Variants of a minibinder against bacterial 5-formyltetrahydrofolate cyclo-ligase

The starting design was a helical minibinder of 91 residues that sat against bacterial 5-formyltetrahydrofolate cyclo-ligase mainly through its fifth helix and the loop after its first. Binding was never measured, and all structures and outcomes described here are computed predictions.

Target sequence: MEEVKNTSSNILVQVAEKLDEFTKPELEAKYEQIQAKVFEFANFREAQISFMYTSGNDQIPMEPIIRKALQIEKAIVLPVFTDTKNVFNLCKISDYDKDLGLNKNDILEPDTEKCKKVLLDDIDIAFIPGLAFDDKGGRIGLGNNYYTRLITRLPETCRKVSLAFEEQIVEQIQMDSRKHTVDIIITDKRIIYKI

Starting binder sequence: SPRAVVRAFFEVAMRDDISGVLDGGPAAEELPPELREIFRRYRERGPRGRRALQAQLVDAELVEERYERMSAEAFERRAEAFLAEIRRSLR

Structure prediction before any mutation:
């Protein structure tokens, strides 16, 4: 208990300090490299249905990637949050500005009256947010349990991909924090495949 | 009571998305008063405080299951220690 707390908090502080050393234009340039790698990534180009996130990660926002993906007619699916634990409602969007709105908890999500539902089992690639990662696919989440639960429910055929600045890659994340790893991490410098 | 505050903290950590709470919007204003004050103190510290609050919620998420299985007496003792740690983080 105490060991896990100290490790996560220390890692997140160190990552934040590294990122604070960059100017806003430098971070924008790093983000542009991540975007380019996403759209060149074969698993994303070949995916029929792609899960993405809209909130909860101010370090790597998905909005520019979602907008570009919609422009090239990729099928993009976003979460609709519920009060029921372990229920995963997903909706396909077609227009970022028209299909999304804030729910009662100030979370941006698809309008279920406009957008068609998509089954979790149909997702080919899922972009999973996180605050820090290691090269074995270990992930420190956002301080909510949603994505940890999502990882356990995605089909085995679904590629679980995270986006990160290189500075968010750390030497080791404690294994006792669950078996909820990602498969691939795309940074501004490289693509890391879980070993 | 310490137990009530810690249960409310865990309820926030178990939400599907905590962004509104971290940023101080309407969702944050609906929290119980003691928890609102704790979160406000984190936010007063700017971006570093936001990151520190998020780190506390990450840690709470990882241990919530253990607290759920405790006796009421054990939970009370752990809740007091947990809040003491949060207060030290806010110093």

In the binder's loop, Asp16 lay against target Phe81 and Tyr146, and Asp17 hydrogen-bonded to target Ser55. Ala27 in helix 3 touched target Asn105. Along helix 5, Arg51 paired with target Asp20, Gln54 met target Leu131 and Leu142, and Asp59 and Glu61 hydrogen-bonded to target Ser9 and Asn145, respectively.

In trial 1, Asp16Pro and Arg66Ala gave an interface predicted to bind far better. Pro16 kept the contacts with target Phe81 and Tyr146 but gave up a salt bridge to Arg149 and a backbone hydrogen bond to Asn144, and the pose shifted. Binder position 66 had no steady contact in either form. Proline may have stiffened the loop and suited its aromatic neighbours, although the replacements were not separated. Both were carried forward in the best design so far, the incumbent.

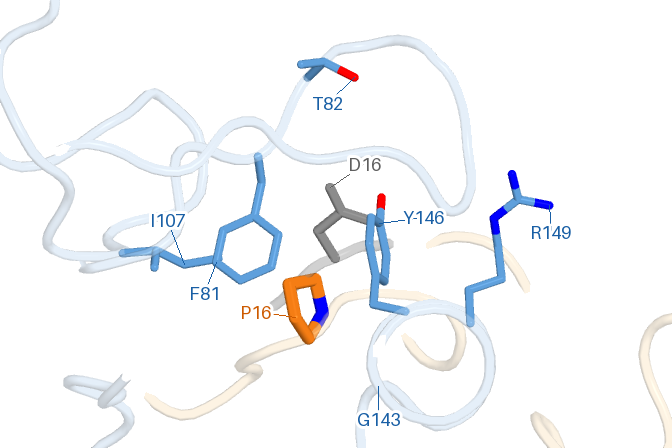
Asp16Pro near target Phe81, Tyr146 and Arg149, with the old side chain gray, the new one orange and target residues blue. Throughout, dashed lines are the polar contacts of just the one model drawn; only those that persist from model to model count as bonds in the text.

Trial 2 combined Arg15Ser, Ala27Leu and Glu61His, and predicted affinity fell far below the incumbent's. Arg15 and Ala27 had both touched target Asn105, while Glu61 had hydrogen-bonded to the backbone of target Asn144 and Asn145. Histidine may have been a poor substitute for that carboxylate, but the variant could not be placed reliably, leaving its contacts unknown.

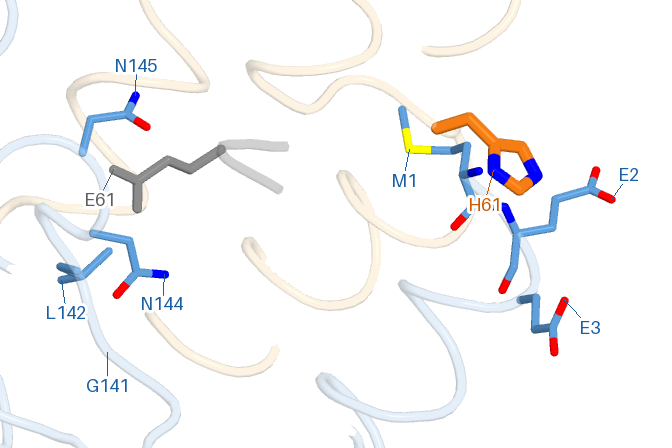
Glu61His, overlaid on the earlier pose, near target Asn144 and Asn145.

With Asp17Leu, Ala27Glu and Ala55Glu in trial 3, binding was expected to decrease sharply, and no dependable pose emerged. Leucine's side chain could not reproduce the hydrogen bond from Asp17 to target Ser55. The two alanines had lain against target Asp106 and Leu12, respectively, where glutamates plausibly met a like charge and a nonpolar surface.

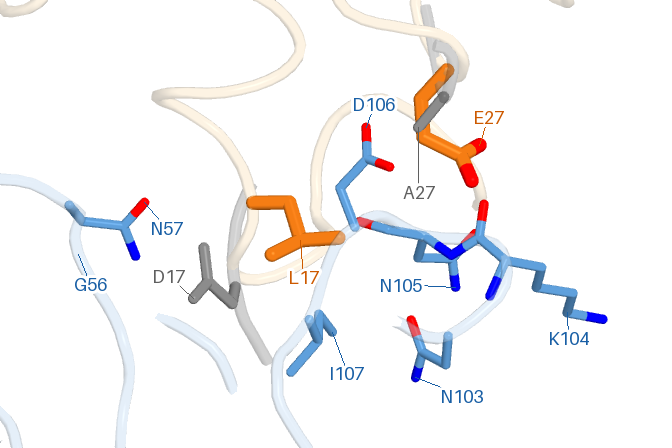
Asp17Leu and Ala27Glu, overlaid on the earlier pose, near target Asn105, Asp106 and Ile107.

The trial 4 variant, with Asp17Val, Gln56Lys and Glu65Gln, was predicted to bind much less tightly than the incumbent. Its placement was uncertain. Gln56 had only grazed target Lys5 and Glu65 had no steady partner, so losing the bond from Asp17 to target Ser55 was the likeliest explanation.

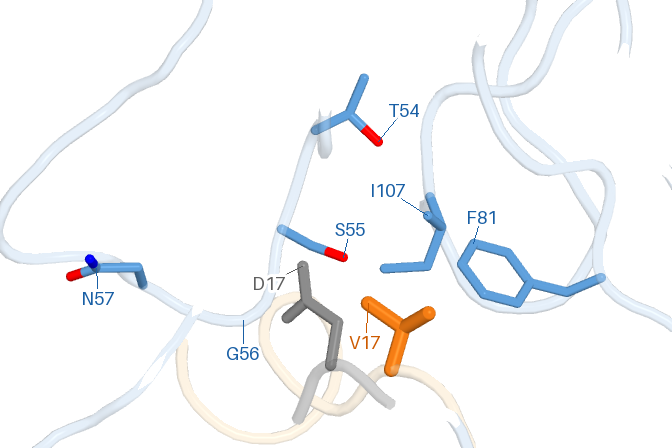
Asp17Val beside target Ser55, Phe81 and Ile107.

Trial 5 built Pro16Asp, Gln54Arg and Glu61Arg into the incumbent and yielded a far weaker predicted binder, with no settled pose. Besides removing the loop proline, it put long, positive side chains where Gln54 had met target Leu131 and Leu142 and where Glu61 had bonded to the target backbone. Any of the three could have contributed.

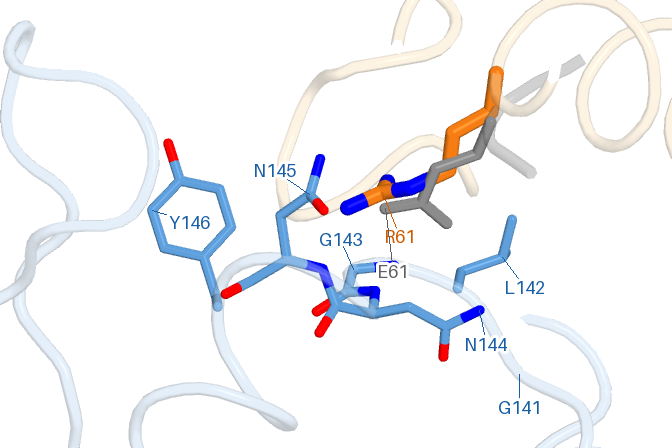
Glu61Arg, overlaid on the earlier pose, near target Gly143, Asn144 and Asn145.

In trial 6, the Gly20Ala, Ala27Glu and Gln54Arg variant looked like a much worse binder in the prediction. Gly20 and Ala27 had both been near target Asp106, so added bulk or negative charge there may have been unwelcome, as may arginine beside target Leu131 and Leu142. No trustworthy complex was available to check either idea.

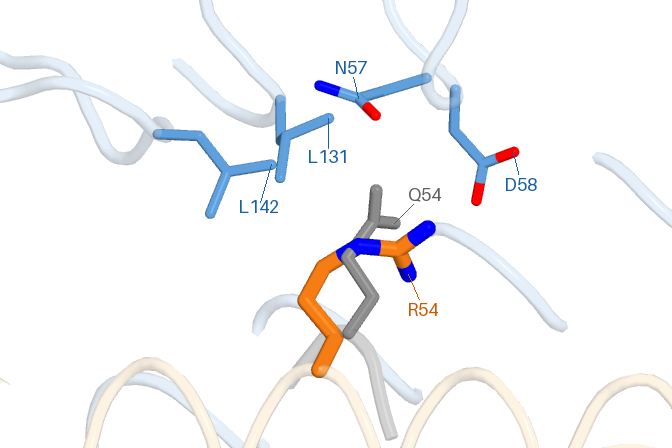
Gln54Arg, overlaid on the earlier pose, near target Leu131 and Leu142.

For Ser19Ala, Ala27Glu and Glu61Met in trial 7, computed binding was far worse and the pose was unresolved. Ser19 had only brushed target Gly56 and Asn57. The more probable liabilities were an acid next to target Asp106 and a methionine unable to replace the hydrogen bonds of Glu61.

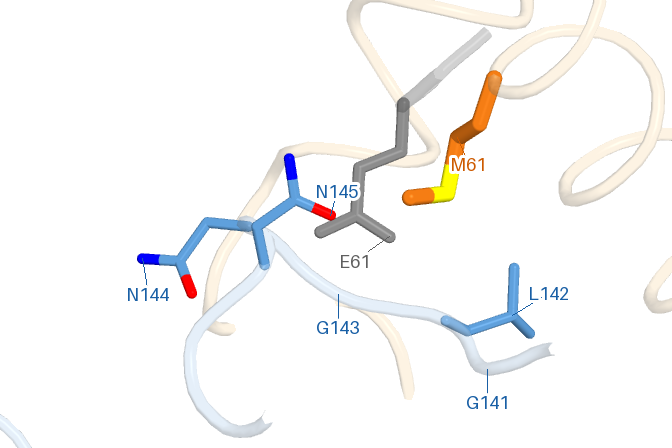
Glu61Met beside target Gly143, Asn144 and Asn145.

Trial 8 introduced Pro26Lys, Ala27Gly and Leu62Val, and predicted affinity was much lower. Lys26 made a backbone hydrogen bond to target Asp106, but Gly27 lost alanine's bond to that residue and its close fit against Asn105 and Asp106. Val62 scarcely reached target Val4, on which leucine had rested. The smaller side chains appeared to loosen two separate patches.

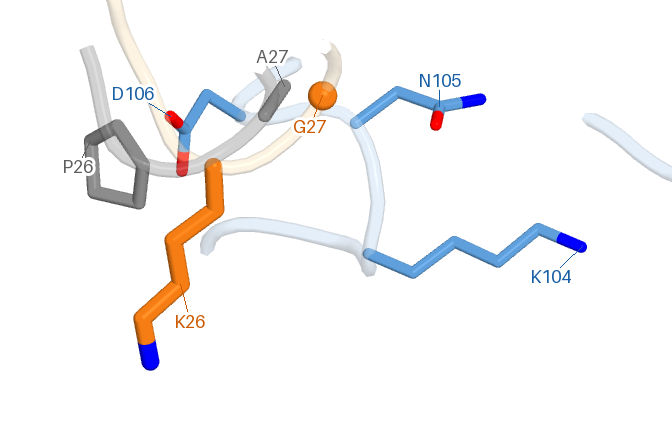
Ala27Gly and Pro26Lys beside target Lys104, Asn105 and Asp106.

With Ile18Gln and Ala66Arg in trial 9, binding was expected to drop steeply, and the binder found no reliable position. Ile18 had lain against target Leu142 and made a backbone hydrogen bond to Asn57, whereas Ala66 had no lasting contact. Reduced hydrophobic contact was a possible cause, but the old contacts did not establish it.

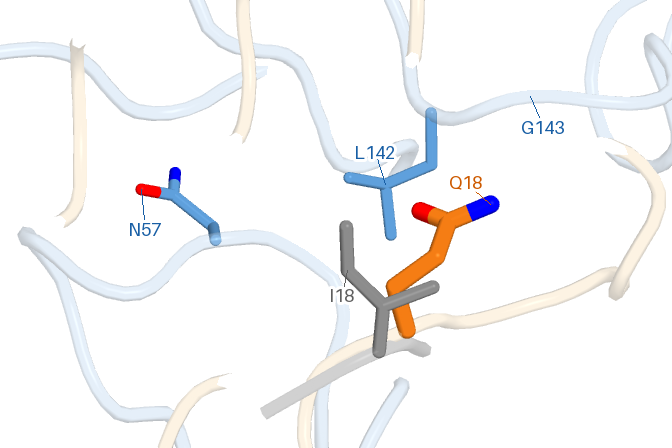
Ile18Gln beside target Asn57, Leu142 and Gly143.

The trial 10 variant, with Leu22Phe, Pro26Ile and Asp59Pro, was predicted to bind far less tightly and lacked a credible pose. Leu22 and Pro26 had made little or no target contact, while Asp59 had touched target Lys5 and hydrogen-bonded to Ser9. Proline, which lacks a backbone amide hydrogen, may have distorted helix 5 at that point.

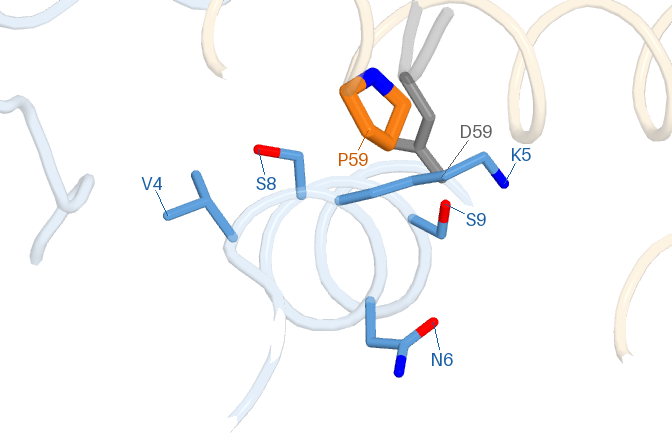
Asp59Pro beside target Lys5, Ser8 and Ser9.

Trial 11 applied Ile18His, Ser19Ala and Glu61Leu, producing a much weaker predicted binder whose contacts could not be assigned. Histidine changed the shape and polarity presented to target Leu142, and leucine removed the carboxylate that had engaged target Asn144 and Asn145. Their separate effects were unknown.

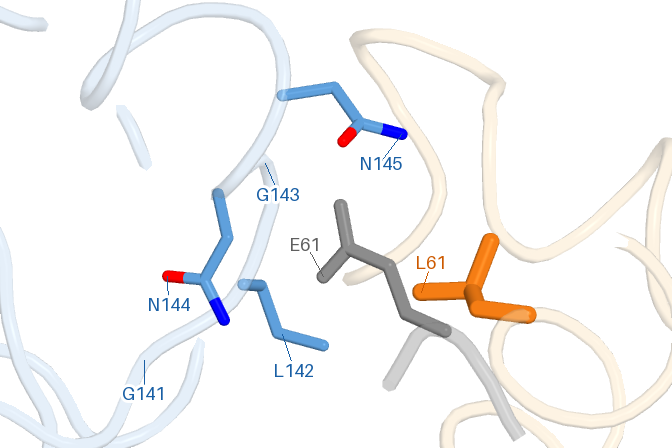
Glu61Leu, overlaid on the earlier pose, near target Gly143, Asn144 and Asn145.

In trial 12, the Glu61Ser and Glu64Tyr variant was modelled as a far worse binder. Ser61 just reached target Gly143 and lost the hydrogen bonds to the Asn144 and Asn145 backbone. Binder Met14 gained contacts with target Asn144, while Pro16 lost target Tyr146. Since position 64 had no steady contact before or after, the result suggested that serine was too short to do the work of Glu61.

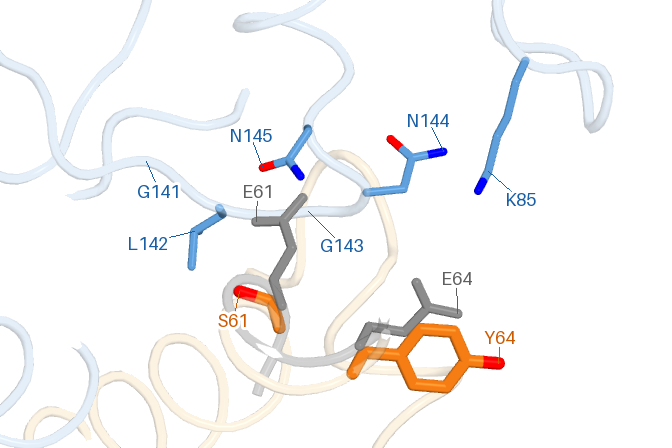
Glu61Ser and Glu64Tyr with target Lys85, Gly143, Asn144 and Asn145.

For Arg15Leu, Ile18Leu and Phe82Tyr in trial 13, predicted binding was far worse, with no well-defined complex. Arg15 had touched target Asn105 and Ile18 target Leu142, while Phe82 in helix 6 had no steady partner. Leucine may have fitted either loop position poorly, but the contacts did not explain so large a loss.

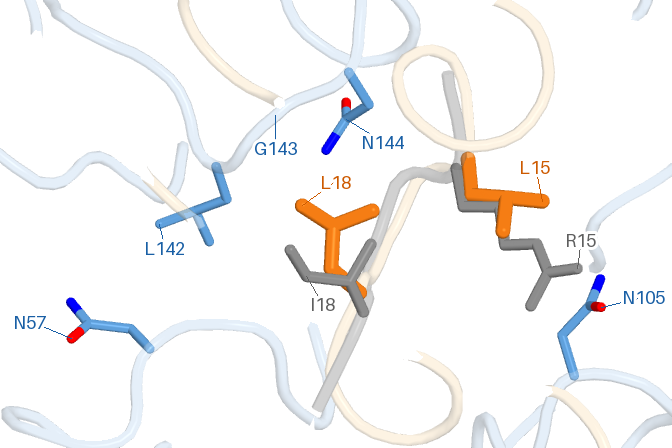
Arg15Leu and Ile18Leu beside target Asn57, Asn105 and Leu142.

Trial 14 combined Asp17Gln, Glu61Leu and Glu65Gln, and computed affinity was much lower. The pose was again uncertain. Two of the three acids removed had formed hydrogen bonds, Asp17 to target Ser55 and Glu61 to target Asn144 and Asn145, so the variant probably disturbed two polar anchors at once.

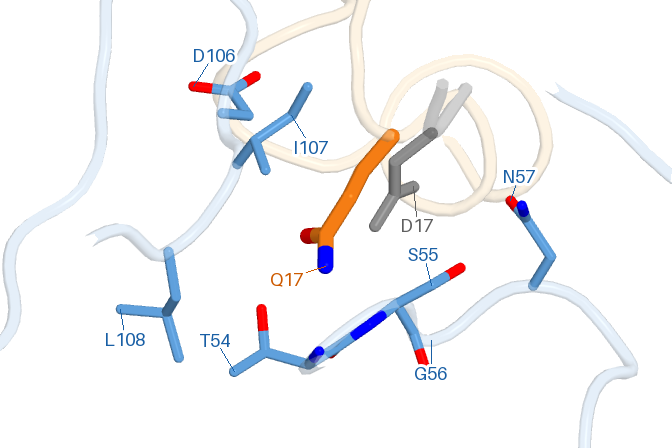
Asp17Gln, overlaid on the earlier pose, near target Ser55 and Ile107.

With Ile18Gln, Asp59Val and Ala66Arg in trial 15, binding was expected to increase greatly. Gln18 retained isoleucine's contacts with target Asn57 and Leu142. Val59 gave up the hydrogen bond to target Ser9 and nestled against both Lys5 and Ser9, while Arg66 formed a salt bridge with target Glu2. Elsewhere, binder Pro16 gained a backbone hydrogen bond to target Asn57, and binder Arg50 lost its salt bridge to target Asp58.

Only Asp59Val distinguished this variant from that of trial 9, so it made the difference in this background. A compact nonpolar side chain may have seated helix 5 better against the target's N-terminal helix, allowing Arg66 to pair. Whether the other two replacements helped was not established. All three were carried forward in the new incumbent.

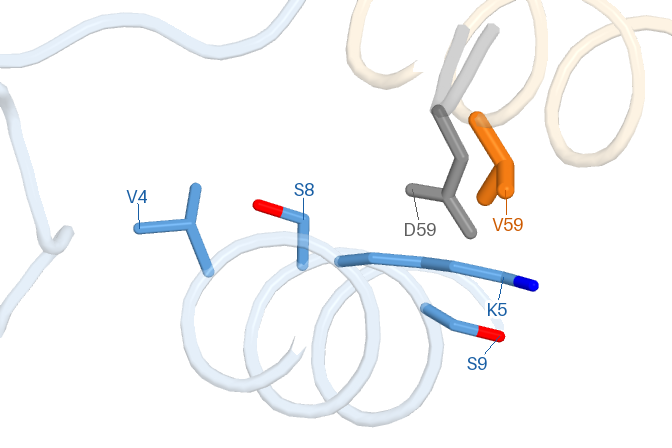
Asp59Val beside target Val4, Lys5, Ser8 and Ser9.

The trial 16 variant, with Met14Leu, Pro26Lys and Ala27His, was predicted to bind much less tightly than this incumbent. Leu14 remained marginal, Lys26 had no steady contact, and His27 hydrogen-bonded to the backbone of target Lys104 in place of alanine's bond to Asp106. Binder Pro16 and Gln18 both lost their backbone bonds to target Asn57, suggesting that the replacements had unsettled the loop.

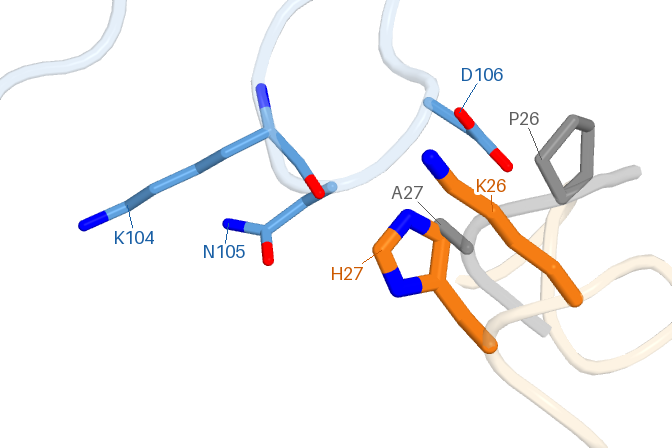
Ala27His and Pro26Lys beside target Lys104, Asn105 and Asp106.

Trial 17 built Pro16Thr and Ala28Tyr into the incumbent and gave a far weaker predicted binder. Thr16 still met target Phe81 and Tyr146, but both it and Gln18 lost their backbone bonds to target Asn57, and Gln18 left target Leu142. Tyr28 lost alanine's faint contact with target Asp106. This was consistent with proline holding the loop in shape, although tyrosine could have contributed to the loss.

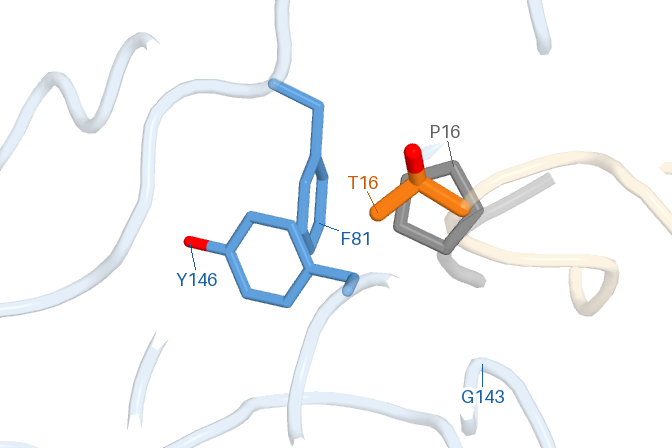
Pro16Thr beside target Phe81, Gly143 and Tyr146.

The best design overall was that of trial 15, which had a confidently modelled interface and far better predicted binding than the start. It carried Asp16Pro, Ile18Gln and Asp59Val, with position 66 restored to its original arginine.

Final binder sequence: SPRAVVRAFFEVAMRPDQSGVLDGGPAAEELPPELREIFRRYRERGPRGRRALQAQLVVAELVEERYERMSAEAFERRAEAFLAEIRRSLR

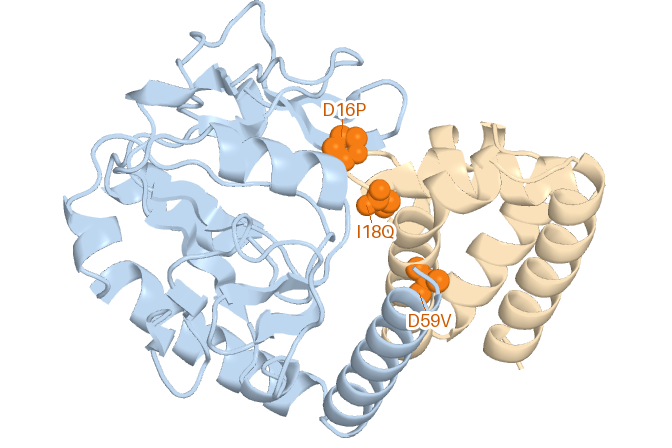
The final complex, with the target pale blue, the binder pale orange and side chains that differ from the start as orange spheres.

The predictions favored a binder that held this target through a loop, a small contact on helix 3 and a long face of helix 5. In the loop, they favored proline at 16 against target Phe81 and Tyr146, aspartate at 17 for target Ser55, and backbone bonds from 16 and 18 to target Asn57. Alanine suited position 27 beside target Asn105 and Asp106. Along helix 5, the preferred design placed Gln54 against target Leu131 and Leu142, compact nonpolar residues at 55, 58 and 59 against the target's N-terminal helix, and Glu61 within reach of the backbone of target Asn144 and Asn145. Arginines flanked this face, with 48 and 51 pairing with target Asp20 and 66 with target Glu2.

The predictions argued against replacing Pro16, Asp17 or Glu61, enlarging or shrinking Ala27, and placing arginine at 54 or proline at 59. Because those replacements all came in combinations, each caution remained an inference.